User: The target is the copper chaperone PCu(A)C from Chitinibacteraceae. Its site is a stretch of methionine-rich strands and neighbouring loops, and the binder is an 85-residue minibinder.

Target: MLKKCFISAALLCLSVLSFAHEYTVGELQIKHPWARASASGASNAGAFMVINSASDDQLVQVSGEIANKVEIHEMKMVDGVMKMRQISALPLAAGSETKLAPGTYHIMLMGLKQPLKEGEKFPLTLTFAKAGVVTVQVKIEAMTYQASSTAHAAH

Starting binder: QKFRKLSPKEQQLKAAELMMLLFALGVADPDDEVPFAEEDEQIDPESFKAFVEALKEIRKMGLSKKEALKAALEALKEIREAAAQ

Backbone model:
Amino acid sequence: MLKKCFISAALLCLSVLSFAHEYTVGELQIKHPWARASASGASNAGAFMVINSASDDQLVQVSGEIANKVEIHEMKMVDGVMKMRQISALPLAAGSETKLAPGTYHIMLMGLKQPLKEGEKFPLTLTFAKAGVVTVQVKIEAMTYQASSTAHAAH
Amino acid sequence: QKFRKLSPKEQQLKAAELMMLLFALGVADPDDEVPFAEEDEQIDPESFKAFVEALKEIRKMGLSKKEALKAALEALKEIREAAAQ
């Protein structure tokens, strides 16, 4: 007649972590995943984050249901023209901070299945060569955000 | 003789921000080549708002993406020239 419920309490503790700005997997820490809001009919978007790693690793795959294709891209200027290309893996140097930001690397979302709405979140699953797999929630920021602007910060 | 002392990294940052905005507004694809001006150009908040409004109007015109991108780049050029006067 007596019931034991110890397992239920452990499962509840895990669900709280899904709201954090930071994610931990193995020796990695992933900070502030974000994307810019998109207009209706937009097919493409970038997603960004910061990854700290205590040991050498690689980001080897990103997936998510938000888009038809999810790729790791590098941006660079070539002869005065901004170009993007897919890379197969992003090295994460031991003891270093790796930024996925406009002008360096980003996660490219191609064939968006729905508009990215400011204030909402969507999941991306990241696969690391050593640390394994983690799913992060990407926060959707305002469409009008400028990297060189502090309009949201100061009044 | 004179070119802006904008570092390659700063140029890349500004071009990348423009490209990501064009994606968000549905006027560019990853394969599009977006020329970047080499000179340091400031975009004040009012000019940025004008640019976003111009992009919204361009989207209403029902242009192809290639034509919409061309119109968007021309609008940005005109807004920057007006702000510089």
């Amino acid at each position: 007649m007596l019931k034991k419920c110890f397992i239920s309490a452990a499962l509840l503790c895990l669900s709280v972590l899904s709201f954090a700005h930071e994610y931990t997997v193995g020796e990695l820490q992933i900070k502030h995943p974000w994307a810019r809001a998109s207009a209706s009919g937009a097919s493409n978007a970038g997603a960004f984050m910061v990854i700290n790693s205590a040991s050498d690793d690689q980001l080897v795959q990103v997936s998510g249901e938000i888009a038809n294709k999810v790729e790791i891209h590098e941006m660079k200027m070539v002869d005065g023209v901004m170009k993007m290309r897919q890379i197969s893996a992003l090295p994460l140097a031991a003891g270093s901070e790796t930024k996925l930001a406009p002008g360096t690397y980003h996660i490219m979302l191609m064939g968006l299945k729905q508009p990215l709405k400011e204030g909402e979140k969507f999941p991306l699953t990241l696969t690391f060569a050593k640390a394994g797999v983690v799913t992060v929630q990407v926060k959707i920021e305002a469409m009008t955000y400028q990297a060189s602007s502090t309009a949201h910060a100061a009044h | 003789q004179k070119f802006r002392k904008l570092s390659p990294k700063e140029q890349q940052l500004k071009a990348a921000e423009l490209m990501m905005l064009l994606f968000a507004l549905g006027v560019a694809d990853p394969d599009d080549e977006v020329p970047f001006a080499e000179e340091d150009e400031q975009i004040d908040p009012e000019s940025f708002k004008a640019f976003v409004e111009a992009l919204k109007e361009i989207r209403k015109m029902g242009l192809s993406k290639k034509e919409a991108l061309k119109a968007a780049l021309e609008a940005l050029k005109e807004i920057r020239e007006a702000a510089a006067q």

How do they fit together?

Advisor: The binder's first helix lies across target Met75, Met82 and Met84, the following loop runs beside target Gly80 to Lys83, and the second helix reaches target Thr144 and Ser40. All structures and binding effects here are computed, not measured.

User: With A16Y and F48L, does the binder become less sticky toward the target?

Advisor: Yes, it is predicted to be less sticky than the start, which remains the baseline. Binder Ala16 sits against target Met75 and Pro102, and binder Phe48 against target Thr144 and Gln146. The variant has no reliable placement. Tyrosine may crowd its neighbours, or leucine may cover too little surface.

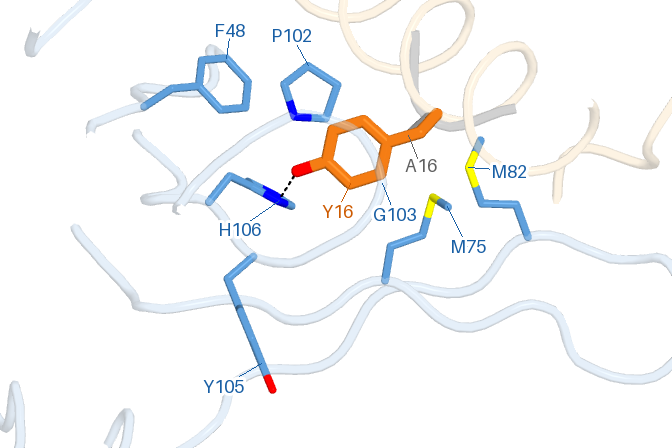
A16Y, with the old side chain gray, the new one orange and target residues, including Met75 and Pro102, blue. In every panel, a dashed line is a polar contact in that particular model; the text counts only contacts that most of the models share.

User: If we make E33L, do we lose affinity?

Advisor: Yes, predicted affinity falls sharply. Glu33, in the binder's loop, touches target Val81 and forms a salt bridge with target Lys83. Leucine may suit this charged neighbourhood poorly, but the variant's pose is too uncertain to establish the cause.

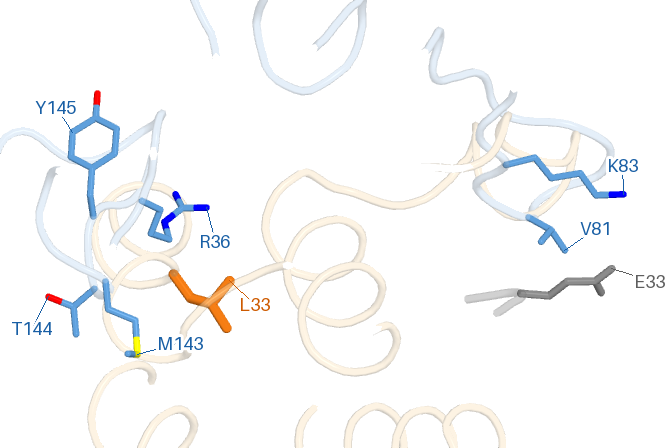
E33L laid onto the baseline's pose, with target Val81 and Lys83.

User: Claim: P30W with V52D binds better than the baseline. Agree or disagree?

Advisor: Disagree; it is predicted to bind worse. Binder Pro30 rests on target Asn44 and Met110, and binder Val52 on target Thr144. No dependable pose emerges. Losing proline's rigidity and putting a charge at a packing position are both plausible costs.

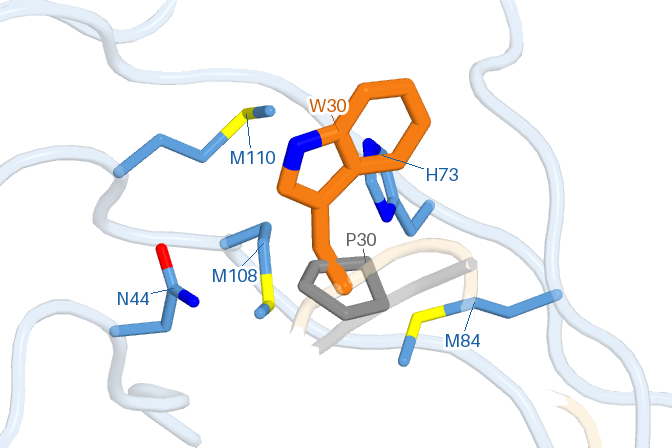
P30W with target Asn44, Met108 and Met110.

User: True or false: A15L with F48N would boost affinity.

Advisor: False; computed affinity goes down. Binder Ala15 touches target Met82, where leucine may be too bulky, while asparagine removes the binder's ring from target Thr144 and Gln146. The new contacts are unresolved, and either mutation could be responsible.

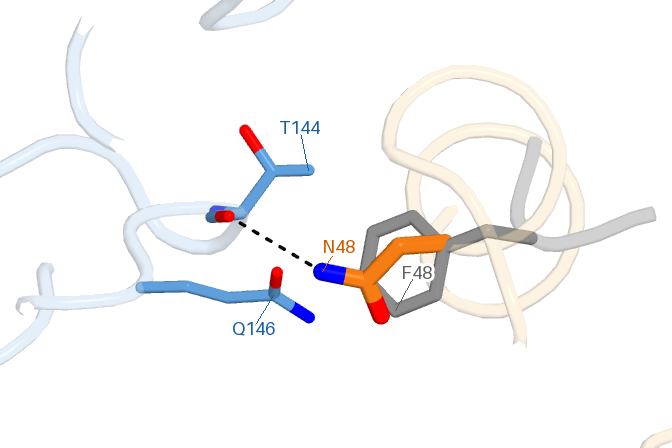
F48N with target Thr144 and Gln146.

User: Would P30Y alone help or hurt the interaction?

Advisor: Hurt, in the prediction. The variant cannot be placed with confidence. Compact, rigid proline may shape the binder's loop against target Asn44 and Met110 in a way a large aromatic residue cannot, which also fits the tryptophan step.

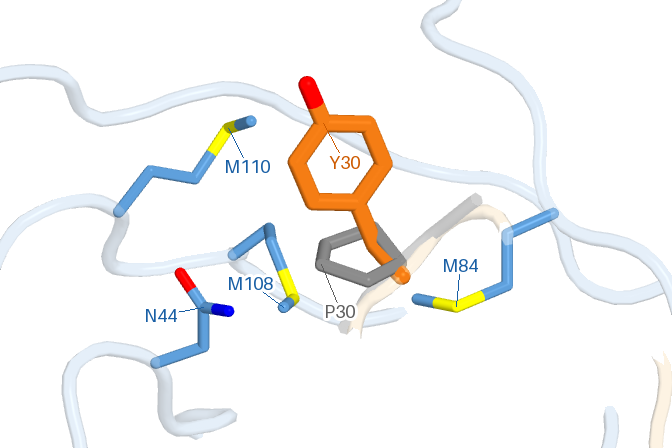
P30Y with target Asn44, Met84 and Met110.

User: Describe the change in predicted affinity from A24L with F48S.

Advisor: It falls. Binder Ala24 touches target Arg36 and shares a backbone hydrogen bond with target Ala39, a close approach that leucine might obstruct, though the new pose is uncertain. Every replacement of binder Phe48 has fared worse, but always alongside another mutation.

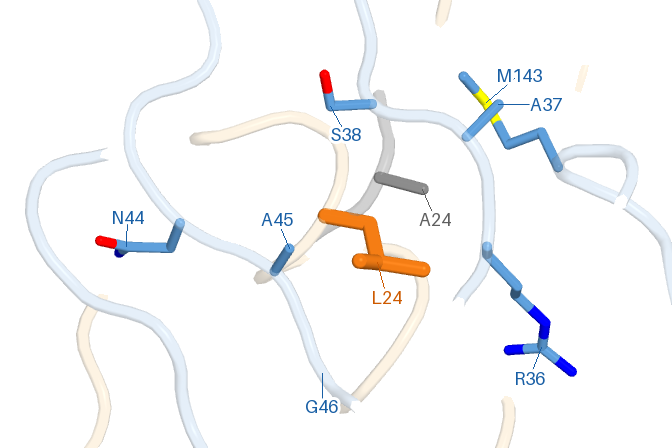
A24L with target Arg36, Ala37 and Ser38.

User: Does R59M make the binder less sticky?

Advisor: No, it is modelled as about equally sticky. Binder Arg59 donates a hydrogen bond to the backbone of target Ser40, whereas methionine only grazes target Ala39. That bond seems dispensable in this baseline, which a tie leaves unchanged.

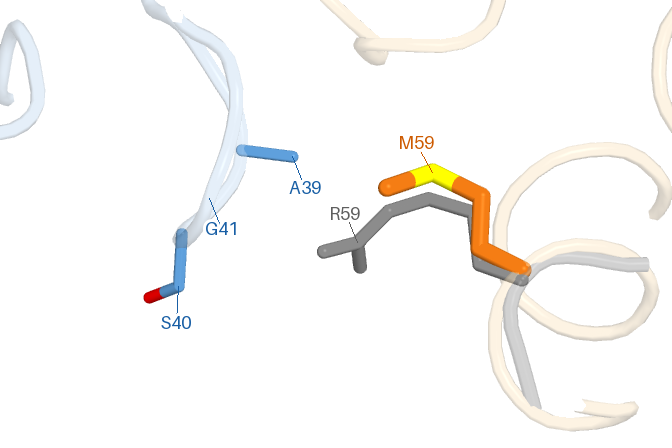
R59M with target Ala39, Ser40 and Gly41.

User: Do we lose affinity with Q12Y?

Advisor: No, predicted affinity is kept. Binder Gln12 hydrogen-bonds to the backbones of target Met75, Met77 and Gly103. Tyrosine keeps the Met75 and Gly103 bonds and similar packing, while binder Val52 and Lys56 gain contact with target Met143. These changes may balance out.

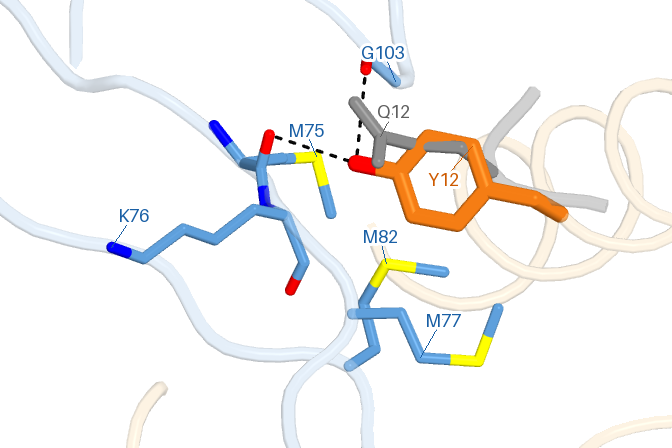
Q12Y with target Met75, Met77 and Gly103.

User: Claim: M20Q improves on the baseline. Agree or disagree?

Advisor: Disagree; predicted binding is about equal. Binder Met20 nestles against the target's Phe48, Met75 and His106. Glutamine loses the histidine contact but hydrogen-bonds to the backbone of target Gly46, perhaps compensating for a polar group in greasy surroundings.

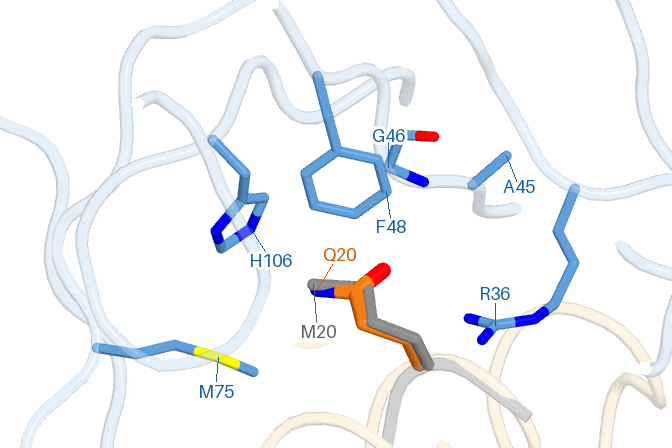
M20Q with target Gly46, Phe48, Met75 and His106.

User: True or false: E17D with R59G would raise affinity.

Advisor: False; expected affinity stays level. Binder Asp17, shorter but still acidic, keeps the salt bridge to target Arg36, while binder Gly59 loses the bond to target Ser40. The bridge from binder Glu33 to target Lys83 also disappears, suggesting that its loss alone does not explain E33L.

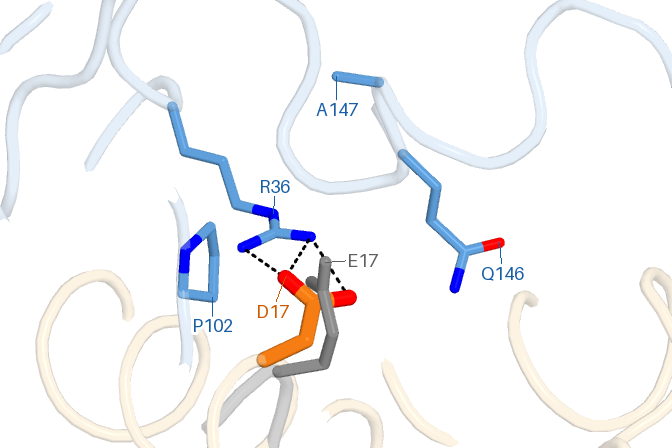
E17D with target Arg36 and Pro102.

User: Would A16Q with E33L help or hurt?

Advisor: They are predicted to hurt. Glutamine adds bulk beside target Met75 and Pro102, and leucine again removes the charge beside target Lys83. With no trustworthy pose, contacts cannot explain why the drop is smaller than for E33L alone.

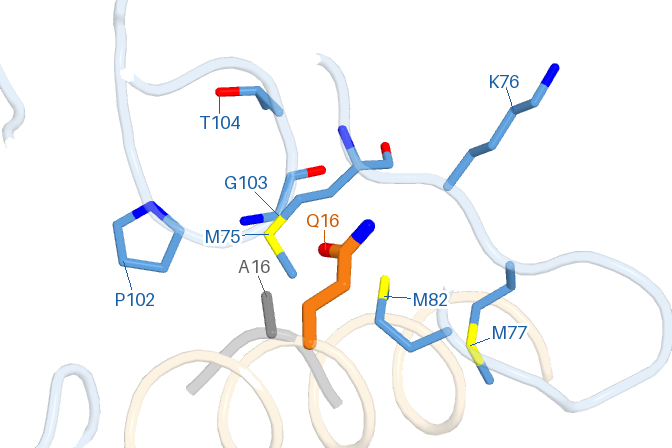
A16Q laid onto the baseline's pose, with target Met75, Met82 and Pro102.

User: How does predicted affinity change with A16G?

Advisor: It rises greatly, and this variant becomes the baseline. Where alanine presses on target Met75 and Pro102, glycine only brushes them. Binder Leu13 now meets target Gly103, and binder Phe36 meets target Met82, while binder Glu33 trades its salt bridge for packing against target Lys83. Glycine usually destabilizes a helix, but removing the methyl group may let this one settle better onto the target. That fits the poorer results of the steps placing tyrosine or glutamine here.

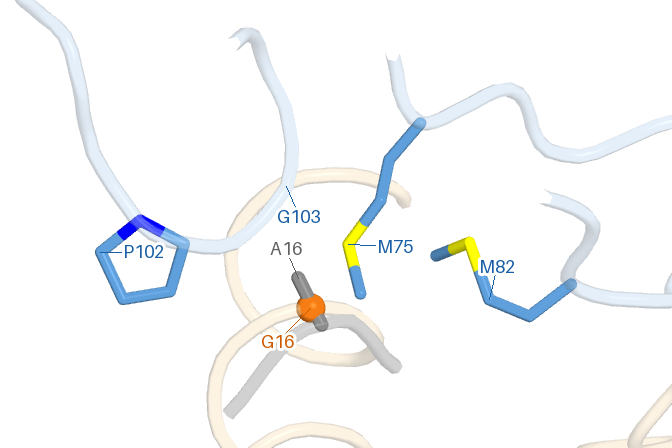
A16G with target Met75, Met82, Pro102 and Gly103.

User: On this baseline, does R59M make the binder less sticky?

Advisor: Yes, far less sticky in the prediction, so arginine stays. Binder Arg59 here lies against target Ala39 as well as bonding to the backbone of target Ser40. Methionine holds neither, and binder Lys49 loses target Thr144. The same mutation is neutral in the starting design, so the Gly16 arrangement may depend more on this anchor.

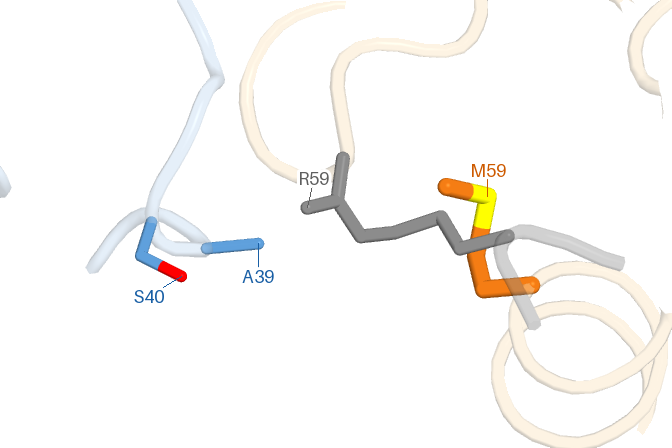
R59M with target Ala39 and Ser40.

User: If we make F23I and D40T, do we lose affinity?

Advisor: No, we gain predicted affinity, and both join the baseline. Binder Phe23 contacts target Met84 and Met108; isoleucine contacts Met84 and Asn44 instead. Binder Met19 also reaches target Met84, and binder Glu17 swaps its bridge to target Arg36 for a hydrogen bond to target Gln146. The smaller, branched side chain may fit better. Binder position 40 has no lasting target contact either way, but this step cannot separate the mutations.

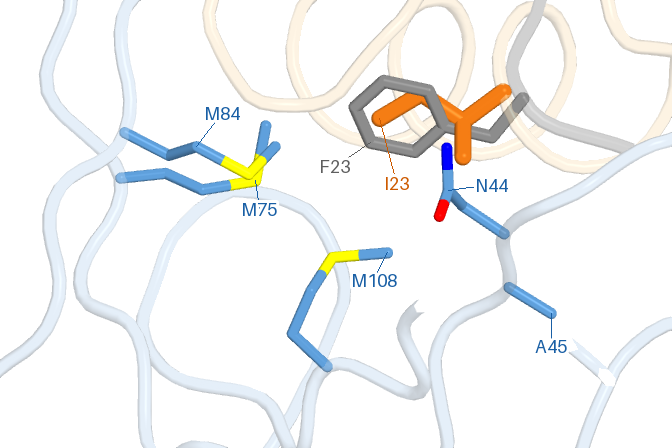
F23I with target Asn44, Met84 and Met108.

User: Claim: M20I with D32F beats the baseline. Agree or disagree?

Advisor: Disagree; computed binding is about equal, so neither is kept. Binder Ile20 retains methionine's contacts except target Met108, and binder Phe32, like the aspartate it replaces, only skims the target near Met82. Binder Glu17 returns to its bridge with target Arg36, suggesting that either partner can serve.

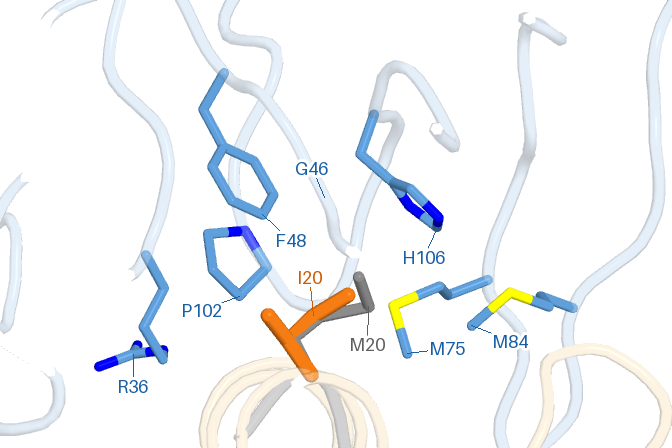
M20I with target Phe48, Met75, Pro102 and His106.

User: True or false: E41L with P45S would boost affinity.

Advisor: True, predicted affinity goes up, and both are carried forward. Before and after, binder position 41 in the loop only grazes target Met77, as position 45 in the second helix does target Gln146. The contacts do not explain the gain, and neither mutation can be credited alone.

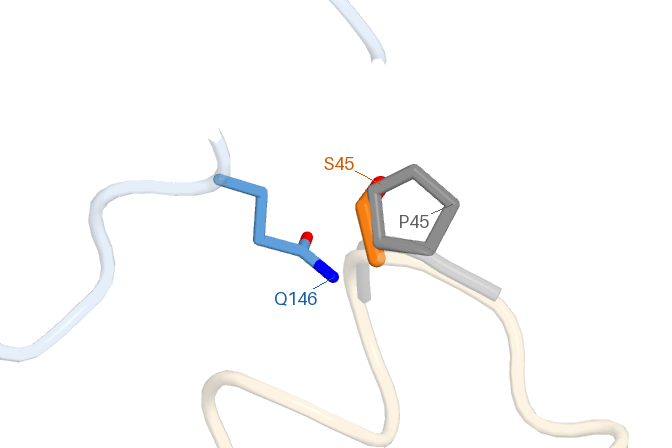
P45S with target Gln146.

User: Which design is best overall?

Advisor: The one carrying A16G, F23I, D40T, E41L and P45S. It is predicted to bind far better than the start, with a confidently modelled interface.

Its sequence: QKFRKLSPKEQQLKAGELMMLLIALGVADPDDEVPFAEETLQIDSESFKAFVEALKEIRKMGLSKKEALKAALEALKEIREAAAQ

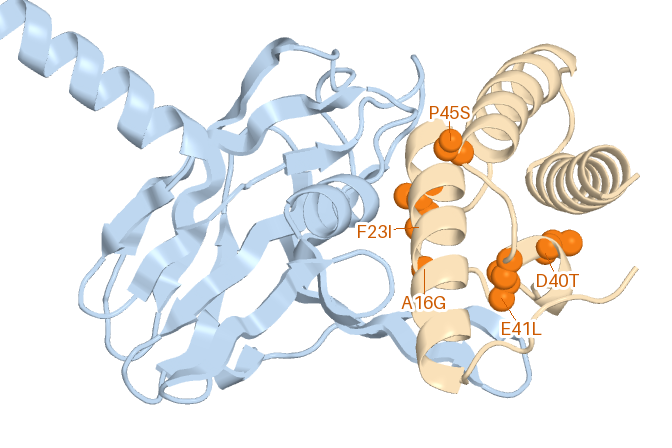
The whole final complex, with the target pale blue, the binder pale orange and side chains that differ from the start as orange spheres.

User: What does this target want from a binder?

Advisor: The predictions favor a helix with glycine at binder position 16, facing target Met75 and Pro102, and nonpolar side chains nearby. Binder Met19, Met20 and Ile23 cover the target's methionine-rich patch, although position 20 also tolerates glutamine in the starting design.

Around that patch, they favor hydrogen bonds to the target's backbone. Binder Gln12 reaches target Met75, Met77 and Gly103, with tyrosine a comparable option in the starting design, and binder Arg59 reaches target Ser40. The backbones of binder Ala24, Val34 and Phe36 pair with target Ala39, Met82 and Gly80, respectively. Hydrophobic Phe48 and Val52 on the binder's second helix cover the area around target Thr144.

The clearest things to avoid in the binder are leucine at 33, tyrosine at 30 and, once Gly16 is present, methionine at 59. The predictions also lean against bulk at 15, 16 or 24, smaller residues at 48 and aspartate at 52, though those substitutions appear only in paired mutations.